Student: Which surface of the target does the binder cover, and what is the target?

Tutor: The surface in question runs from a helical stretch through a loop into a strand, near the C-terminus of a putative quinol monooxygenase from Zooshikella.

Student: I have two sequences. The target is MKNIIVIAKVESLPEHLEYIQSELLKLVTASRQDTGVIKYDLHQNINNPCQFVFYEIWESEALLEEHEKQEHLKAFIKNTEQKLKSIEIEKLHKVEA

The starting design, a 69-residue helical minibinder, is SESELRKEVKKLDVDELEEVIEQLRAEIARLEAEGGPEGEKIAEEYDDLLVFAILLRRIKRSKERKKNQ

In silico complex, binder last:
Amino acid sequence: MKNIIVIAKVESLPEHLEYIQSELLKLVTASRQDTGVIKYDLHQNINNPCQFVFYEIWESEALLEEHEKQEHLKAFIKNTEQKLKSIEIEKLHKVEA
Amino acid sequence: SESELRKEVKKLDVDELEEVIEQLRAEIARLEAEGGPEGEKIAEEYDDLLVFAILLRRIKRSKERKKNQ
Repeated sequence: MKNIIVIAKVESLPEHLEYIQSELLKLVTASRQDTGVIKYDLHQNINNPCQFVFYEIWESEALLEEHEKQEHLKAFIKNTEQKLKSIEIEKLHKVEA
Repeated sequence: SESELRKEVKKLDVDELEEVIEQLRAEIARLEAEGGPEGEKIAEEYDDLLVFAILLRRIKRSKERKKNQ
């Protein structure tokens, strides 16, 4: 099937920035080992260091769903409770010309 | 099944998600304390759903803030 593009925007509360960045990096390292991941990259906003963007590419929606059940993702969600200002997730297909 | 439960949780608003999250936390704690091997399996399924509900609550709270800006 078609690859799934994920854009996940995460903003840390300022007082938790160092902790959240550490947790985000652990998530990147673990997620790059998940079956079906093609790309899993973390970016930081140039003008606001509290804002981060994941750019992910998954082989299929089914494999993305398996990733969502992994212990490292569950740990990330639990460990960052009350420490994020916002989170936004978009799941996309590439539009072909 | 877990897929059907996730579908139902997706329909909930922020207040309903708060209630589900609290109920799931309590039930997981009970199952881990009292449930033996079967209870532990059920608690793991509830833990998956709990994490999904927490994530959905964050997403929906973020959307509410955007609407109020």

How should I read the results?

Tutor: All structures and effects on binding here are computed, and none has been tested experimentally. We compare each design with the working design, the best so far. That is initially the starting design, which has no reliable pose on the target.

Student: Is binding diminished by Arg6→Tyr, in the binder's first helix?

Tutor: Yes, the prediction is weaker binding. An aromatic ring replaces a positive charge, but neither version settles into a credible pose, so contacts cannot tell us why. We keep Arg6.

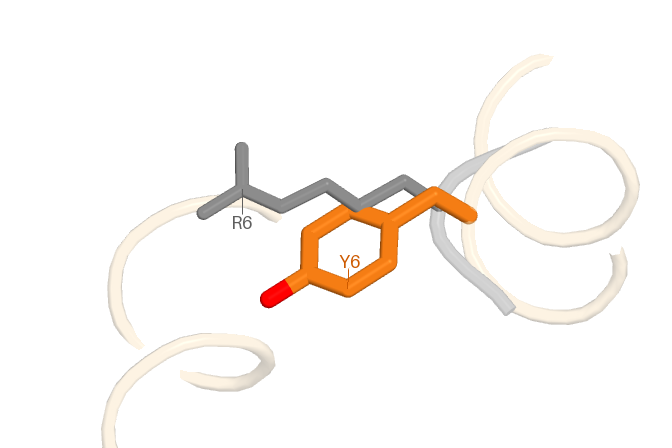
Arg6→Tyr, with the old binder laid onto the new pose, the old side chain gray and the new one orange; target residues, blue in these close-ups, are too distant to appear. Throughout, dashed lines are the polar contacts of just the one model drawn; the text counts only contacts that most of the models share.

Student: What would you expect from Asp48→Glu/Val51→Trp, in the third helix?

Tutor: Expect weaker binding, likely. One change lengthens an acid and the other adds a bulky ring. The placement remains uncertain, leaving no contacts to interpret, and both are dropped.

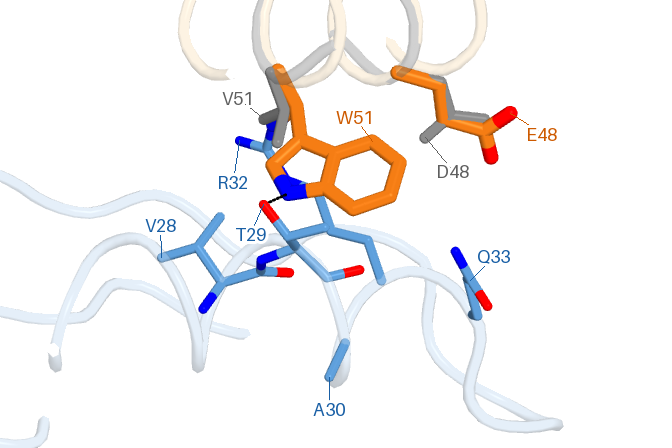
Asp48→Glu/Val51→Trp, with the old binder laid onto the new pose, near target residues Val28, Thr29, Ala30, Arg32 and Gln33.

Student: Does Leu55→Phe, in the same helix, bind more tightly or more loosely?

Tutor: More tightly, by prediction. A credible pose emerges, with Phe55 resting against the target's Ile77, in the helical stretch, and Ile89, in the strand. The larger hydrophobic side chain may help anchor the binder between them. This becomes the working design.

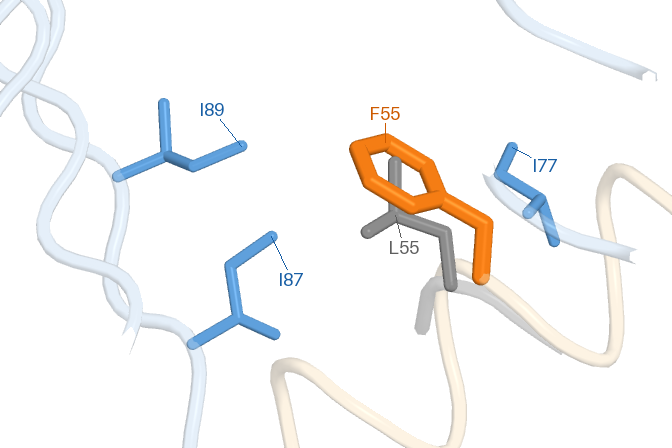
Leu55→Phe beside the target's Ile77, Ile87 and Ile89.

Student: What does Ile59→Val, one turn further along, do to affinity?

Tutor: Nothing meaningful; predicted affinity holds steady. Ile59 lies against the target's Ile89, whereas the shorter valine only grazes the target's Ile87. The extra methyl group seems to count for little, and Ile59 stays.

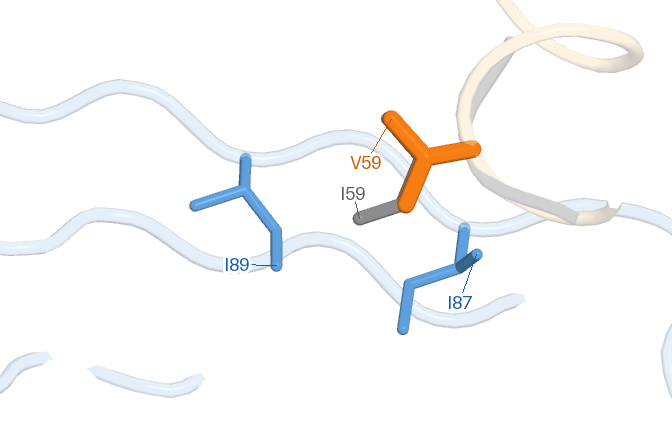
Ile59→Val beside the target's Ile87 and Ile89.

Student: Could Asp48→Asn/Phe52→Lys/Ser62→Thr weaken the interaction?

Tutor: Unlikely; it is predicted to strengthen it. Asn48 trades aspartate's salt bridge with the target's Lys74 for a hydrogen bond, and leans on the target's Lys69. Phe52 had no lasting contact, but Lys52 forms a salt bridge with the target's Glu68. Thr62 keeps serine's contacts with the strand's Ser86 and Ile87, including a hydrogen bond to the Ile87 backbone, and also reaches Glu88.

Elsewhere, the binder's Arg6 now pairs with Glu68, and its Glu44 with Lys74, though close to the target's like-charged Glu71. The binder's Arg58 loses hydrogen bonds to the target's Thr80 and Ile77 backbone. Better charge pairing may contribute, but no single change can take the credit. All three carry forward.

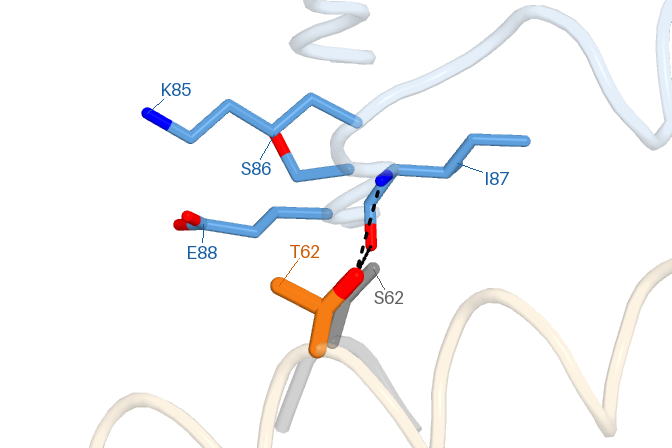
Ser62→Thr beside the target's Lys85, Ser86, Ile87 and Glu88.

Student: Is binding diminished in the Asn48→Asp/Phe55→Tyr variant?

Tutor: Yes, greatly diminished in the prediction, and the pose becomes unreliable. Asn48 was contacting the target's Lys69 and Lys74, and Phe55 its Ile77, Ile87 and Ile89. Burying tyrosine's hydroxyl among isoleucines could be costly, and Asp48 was compatible with a pose earlier, but the two effects are not separated. Neither is kept.

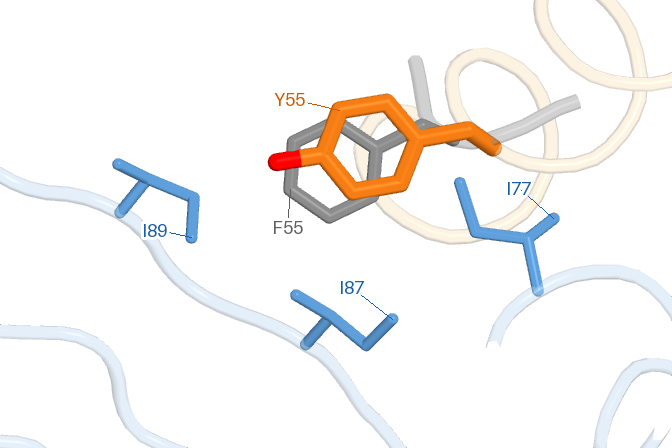
Phe55→Tyr beside the target's Ile77, Ile87 and Ile89.

Student: What would you expect from Phe55→Leu, which restores the original residue?

Tutor: Expect much stronger binding, probably. Leucine touches the same target residues, Ile77, Ile87 and Ile89, so the contacts alone don't explain the gain. Phenylalanine was favored in the starting design, so the preference evidently depends on the rest of the binder. With positions 48, 52 and 62 changed, the smaller leucine may fit more comfortably. Leu55 enters the working design.

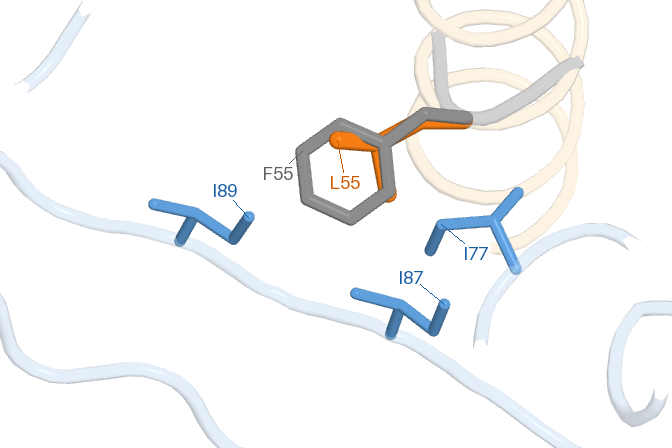
Phe55→Leu beside the target's Ile77, Ile87 and Ile89.

Student: Does Lys67→Ala make binding tighter or looser?

Tutor: Neither; it is modeled to bind about as well. At this end of the third helix, neither lysine nor alanine holds a contact with the target. The working design keeps Lys67.

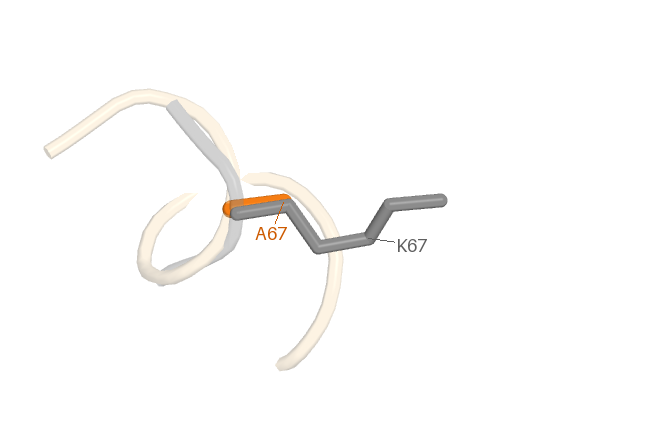
Lys67→Ala, with no target residue near enough to draw.

Student: What does Arg58→Ile/Lys63→Gln do to affinity?

Tutor: It raises the predicted affinity. Arg58 was hydrogen-bonding to the backbone of the target's loop residue Glu81 and lying against Ser86 and Ile87. Ile58 nestles against Glu81 and Ile87, while the binder's Thr62 loses its packing against Ile87. A compact hydrophobic group may suit the edge of the isoleucine patch better than a long, charged one. Position 63 makes no lasting contact either way, which points toward Ile58 without proving it. Both changes carry forward.

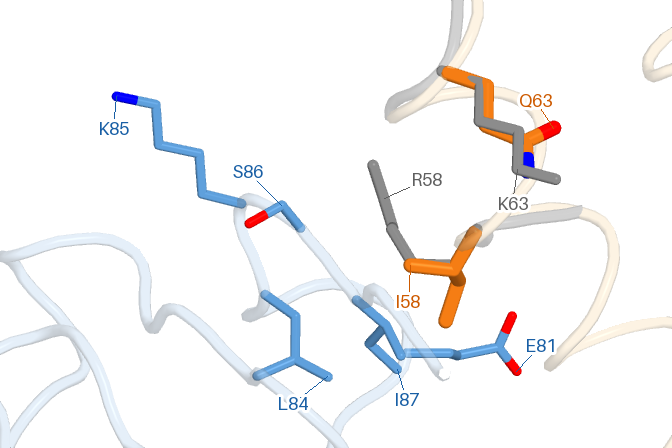
Arg58→Ile/Lys63→Gln, with the target's Glu81, Leu84, Lys85, Ser86 and Ile87.

Student: Could Glu38→Ala/Ile59→Val weaken the interaction?

Tutor: Unlikely; predicted binding stays similar. Position 38, early in the third helix, is off the interface with either residue. Val59 meets the target's Ile87 and Ile89 just as Ile59 does, and the binder's Thr62 regains its packing against Ile87. Position 59 again tolerates either branched residue, and the working design stands.

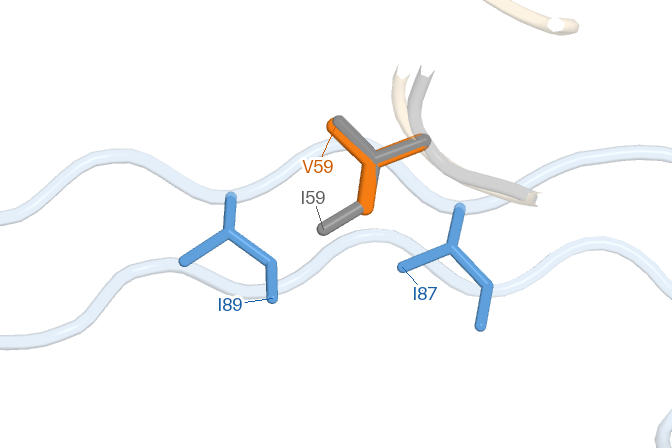
Ile59→Val beside the target's Ile87 and Ile89.

Student: Is binding diminished with Arg6→Leu/Val51→Ile?

Tutor: Yes, computed binding is weaker. Leu6 cannot make arginine's salt bridge with the target's Glu68. Ile51 retains valine's contacts with the target's Lys74, Ile77 and Lys78, but the binder's Asp47 and Asn48 no longer pack against Lys74 and Lys69, respectively. The lost charge pair, the added bulk or both could be responsible. We keep neither.

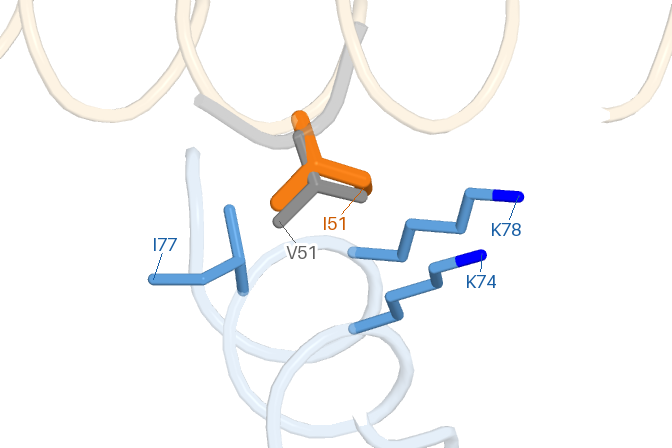
Val51→Ile beside the target's Lys74, Ile77 and Lys78.

Student: What would you expect from Val51→Glu?

Tutor: Expect much weaker binding, likely. Glu51 still touches the target's Lys74 and Ile77, but loses Lys78 and forms a salt bridge with neither lysine. The binder's Asp47 also loses its packing against Lys74. Valine probably sits against Ile77 and the hydrocarbon stems of the lysines, where a partly buried charge would be costly. Val51 stays.

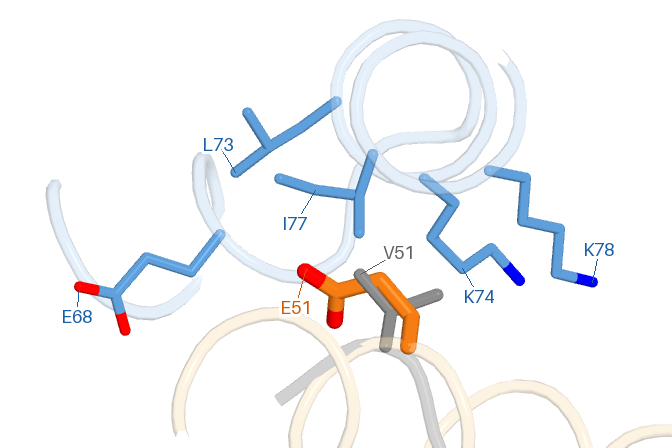
Val51→Glu among the target's Glu68, Leu73, Lys74, Ile77 and Lys78.

Student: Does Glu19→Val/Glu38→Ala bind more tightly or more loosely?

Tutor: Neither, according to the prediction. Position 19, in the second helix, and position 38 have no persistent target contact before or after, which fits the lack of effect. The working design is unchanged.

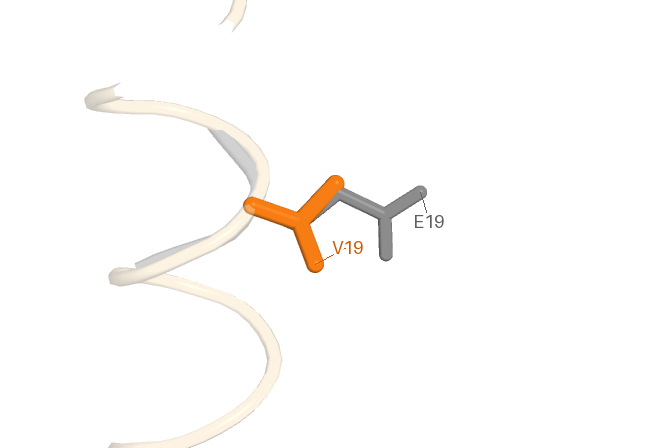
Glu19→Val, with no target residue close enough to show.

Student: What does Arg6→Gln/Asp47→Ile/Leu55→Ile do to affinity?

Tutor: It lowers predicted affinity sharply. Gln6 gives up the salt bridge to the target's Glu68. Ile47 still touches the target's Lys74, but loses aspartate's salt bridges to Lys74 and Lys78, along with a possible repulsion from Glu71. Ile55, branching closer to the backbone than leucine, reaches only Ile77 of the three target isoleucines. The binder's Val51 and Ile58 also lose touch with Lys78 and Glu81, respectively. The blame cannot be divided, and all three changes are dropped.

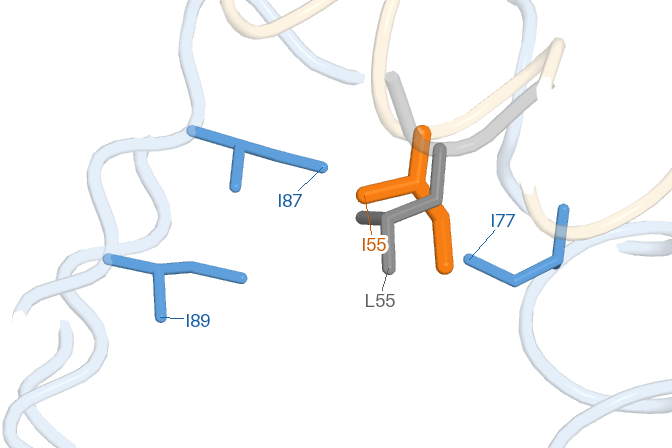
Leu55→Ile beside the target's Ile77, Ile87 and Ile89.

Student: Could Glu44→Asp/Arg57→Glu weaken the interaction?

Tutor: Yes, the prediction is that it does. Asp44 moves out of range of the target's Glu71 but also loses the salt bridge to Lys74, perhaps because it is shorter. Reversing the charge at 57 removes a salt bridge to the target's Glu81. Either loss could matter, and we keep Glu44 and Arg57.

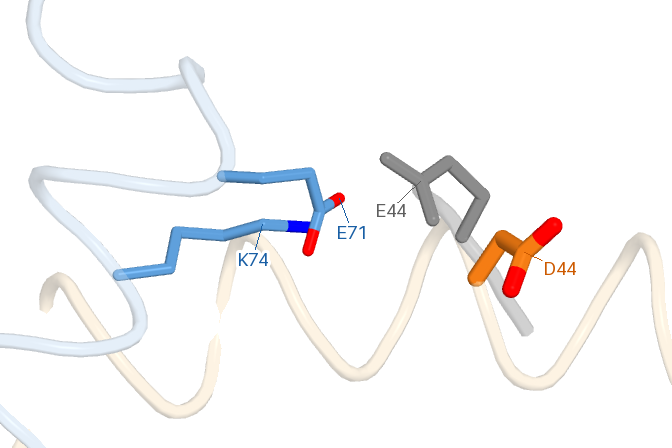
Glu44→Asp near the target's Glu71 and Lys74.

Student: Is binding diminished by Arg6→Leu/Thr62→Asp/Lys66→Glu?

Tutor: Yes, it is predicted to fall. The pairing of position 6 with the target's Glu68 disappears again. Asp62 still touches the target's Ser86 but loses threonine's hydrogen bond to the Ile87 backbone, and Glu66 forfeits lysine's salt bridge to Glu88. Both new acids sit near Glu88, where they probably repel it. The binder's Ile59 leaves Ile89, and a new hydrogen bond from its Arg61 to the target's Leu84 backbone apparently fails to compensate. None of the changes is kept.

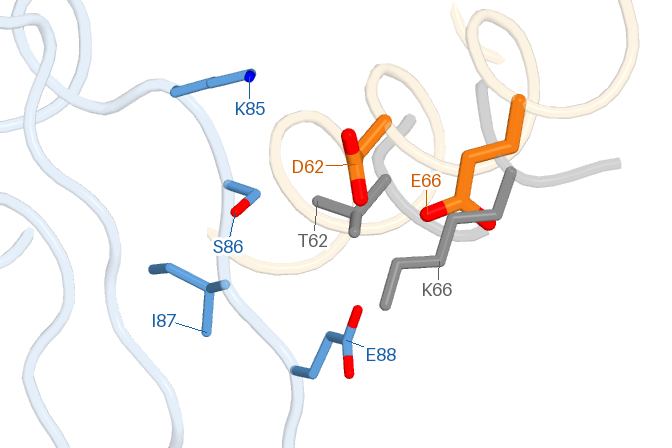
Thr62→Asp/Lys66→Glu along the target's Lys85, Ser86, Ile87 and Glu88.

Student: What would you expect from Arg6→Phe?

Tutor: Expect weaker binding, likely. Phe6 finds no lasting contact, and the target's Glu68 loses its salt bridges with both Arg6 and the binder's Lys52. The binder's Asp47 also stops packing against the target's Lys74. As a lone change, this suggests that arginine helps hold the neighboring contacts in place. Arg6 stays.

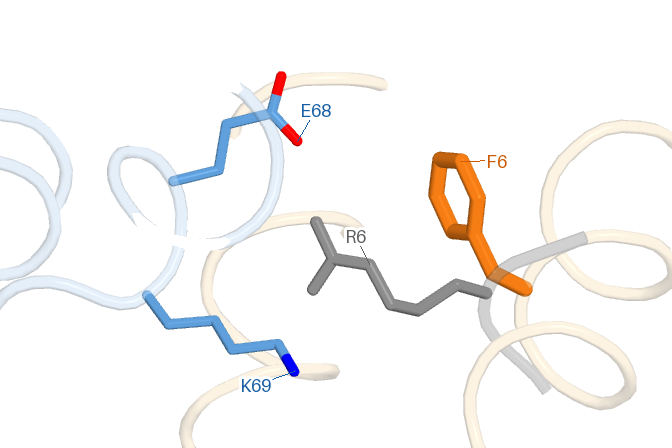
Arg6→Phe near the target's Glu68 and Lys69.

Student: Does Glu44→Trp/Asp47→Lys bind more tightly or more loosely?

Tutor: Far more loosely, by prediction. Glu44 had a salt bridge to the target's Lys74, and Asp47 to both Lys74 and Lys78. Trp44 merely brushes Lys69, Glu71 and Lys74, while Lys47 hardly meets Lys74, and the binder's Val51 loses Lys78. These lysines seem to favor acidic partners, even with Glu71 nearby. Both changes are dropped.

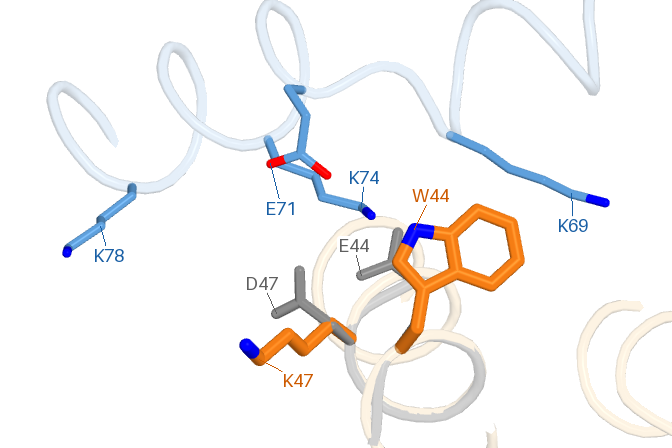
Glu44→Trp/Asp47→Lys near the target's Lys69, Glu71, Lys74 and Lys78.

Student: Which design is best overall?

Tutor: The one carrying Asp48→Asn/Phe52→Lys/Arg58→Ile/Ser62→Thr/Lys63→Gln, with position 55 back at leucine. It has a confident modeled interface and is predicted to bind far better than the starting design.

Its sequence is SESELRKEVKKLDVDELEEVIEQLRAEIARLEAEGGPEGEKIAEEYDNLLVKAILLRIIKRTQERKKNQ

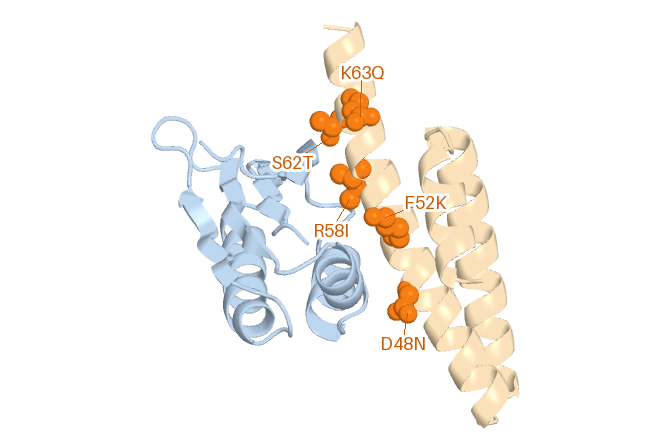
The whole final complex, with the target pale blue, the binder pale orange and the side chains that differ from the start as orange spheres.

Student: So what does this target want from a binder?

Tutor: The predictions favor a helix that lays moderately sized hydrophobic side chains over the target's Ile77, Ile87 and Ile89. On the binder, that means Val51, Leu55, Ile58 and either isoleucine or valine at 59, alongside Ile54, which was never varied. Leucine is preferred to phenylalanine at 55 once the surrounding contacts are in place.

Around that core, they favor matched charges: the binder's Glu44 and Asp47 facing the target's Lys74 and Lys78, Arg6 and Lys52 facing Glu68, Arg57 facing Glu81, and Lys66 facing Glu88. The binder's Asn48 and Thr62 add hydrogen bonds to Lys74 and the Ile87 backbone. Many of these preferences come from combined changes, so their individual weights are uncertain.

The predictions argue against an acid at 51 or replacing Arg6 with an uncharged residue. More tentatively, avoid tyrosine or isoleucine at 55, removing the acids at 44 and 47, and placing acids opposite the target's Glu81 or Glu88.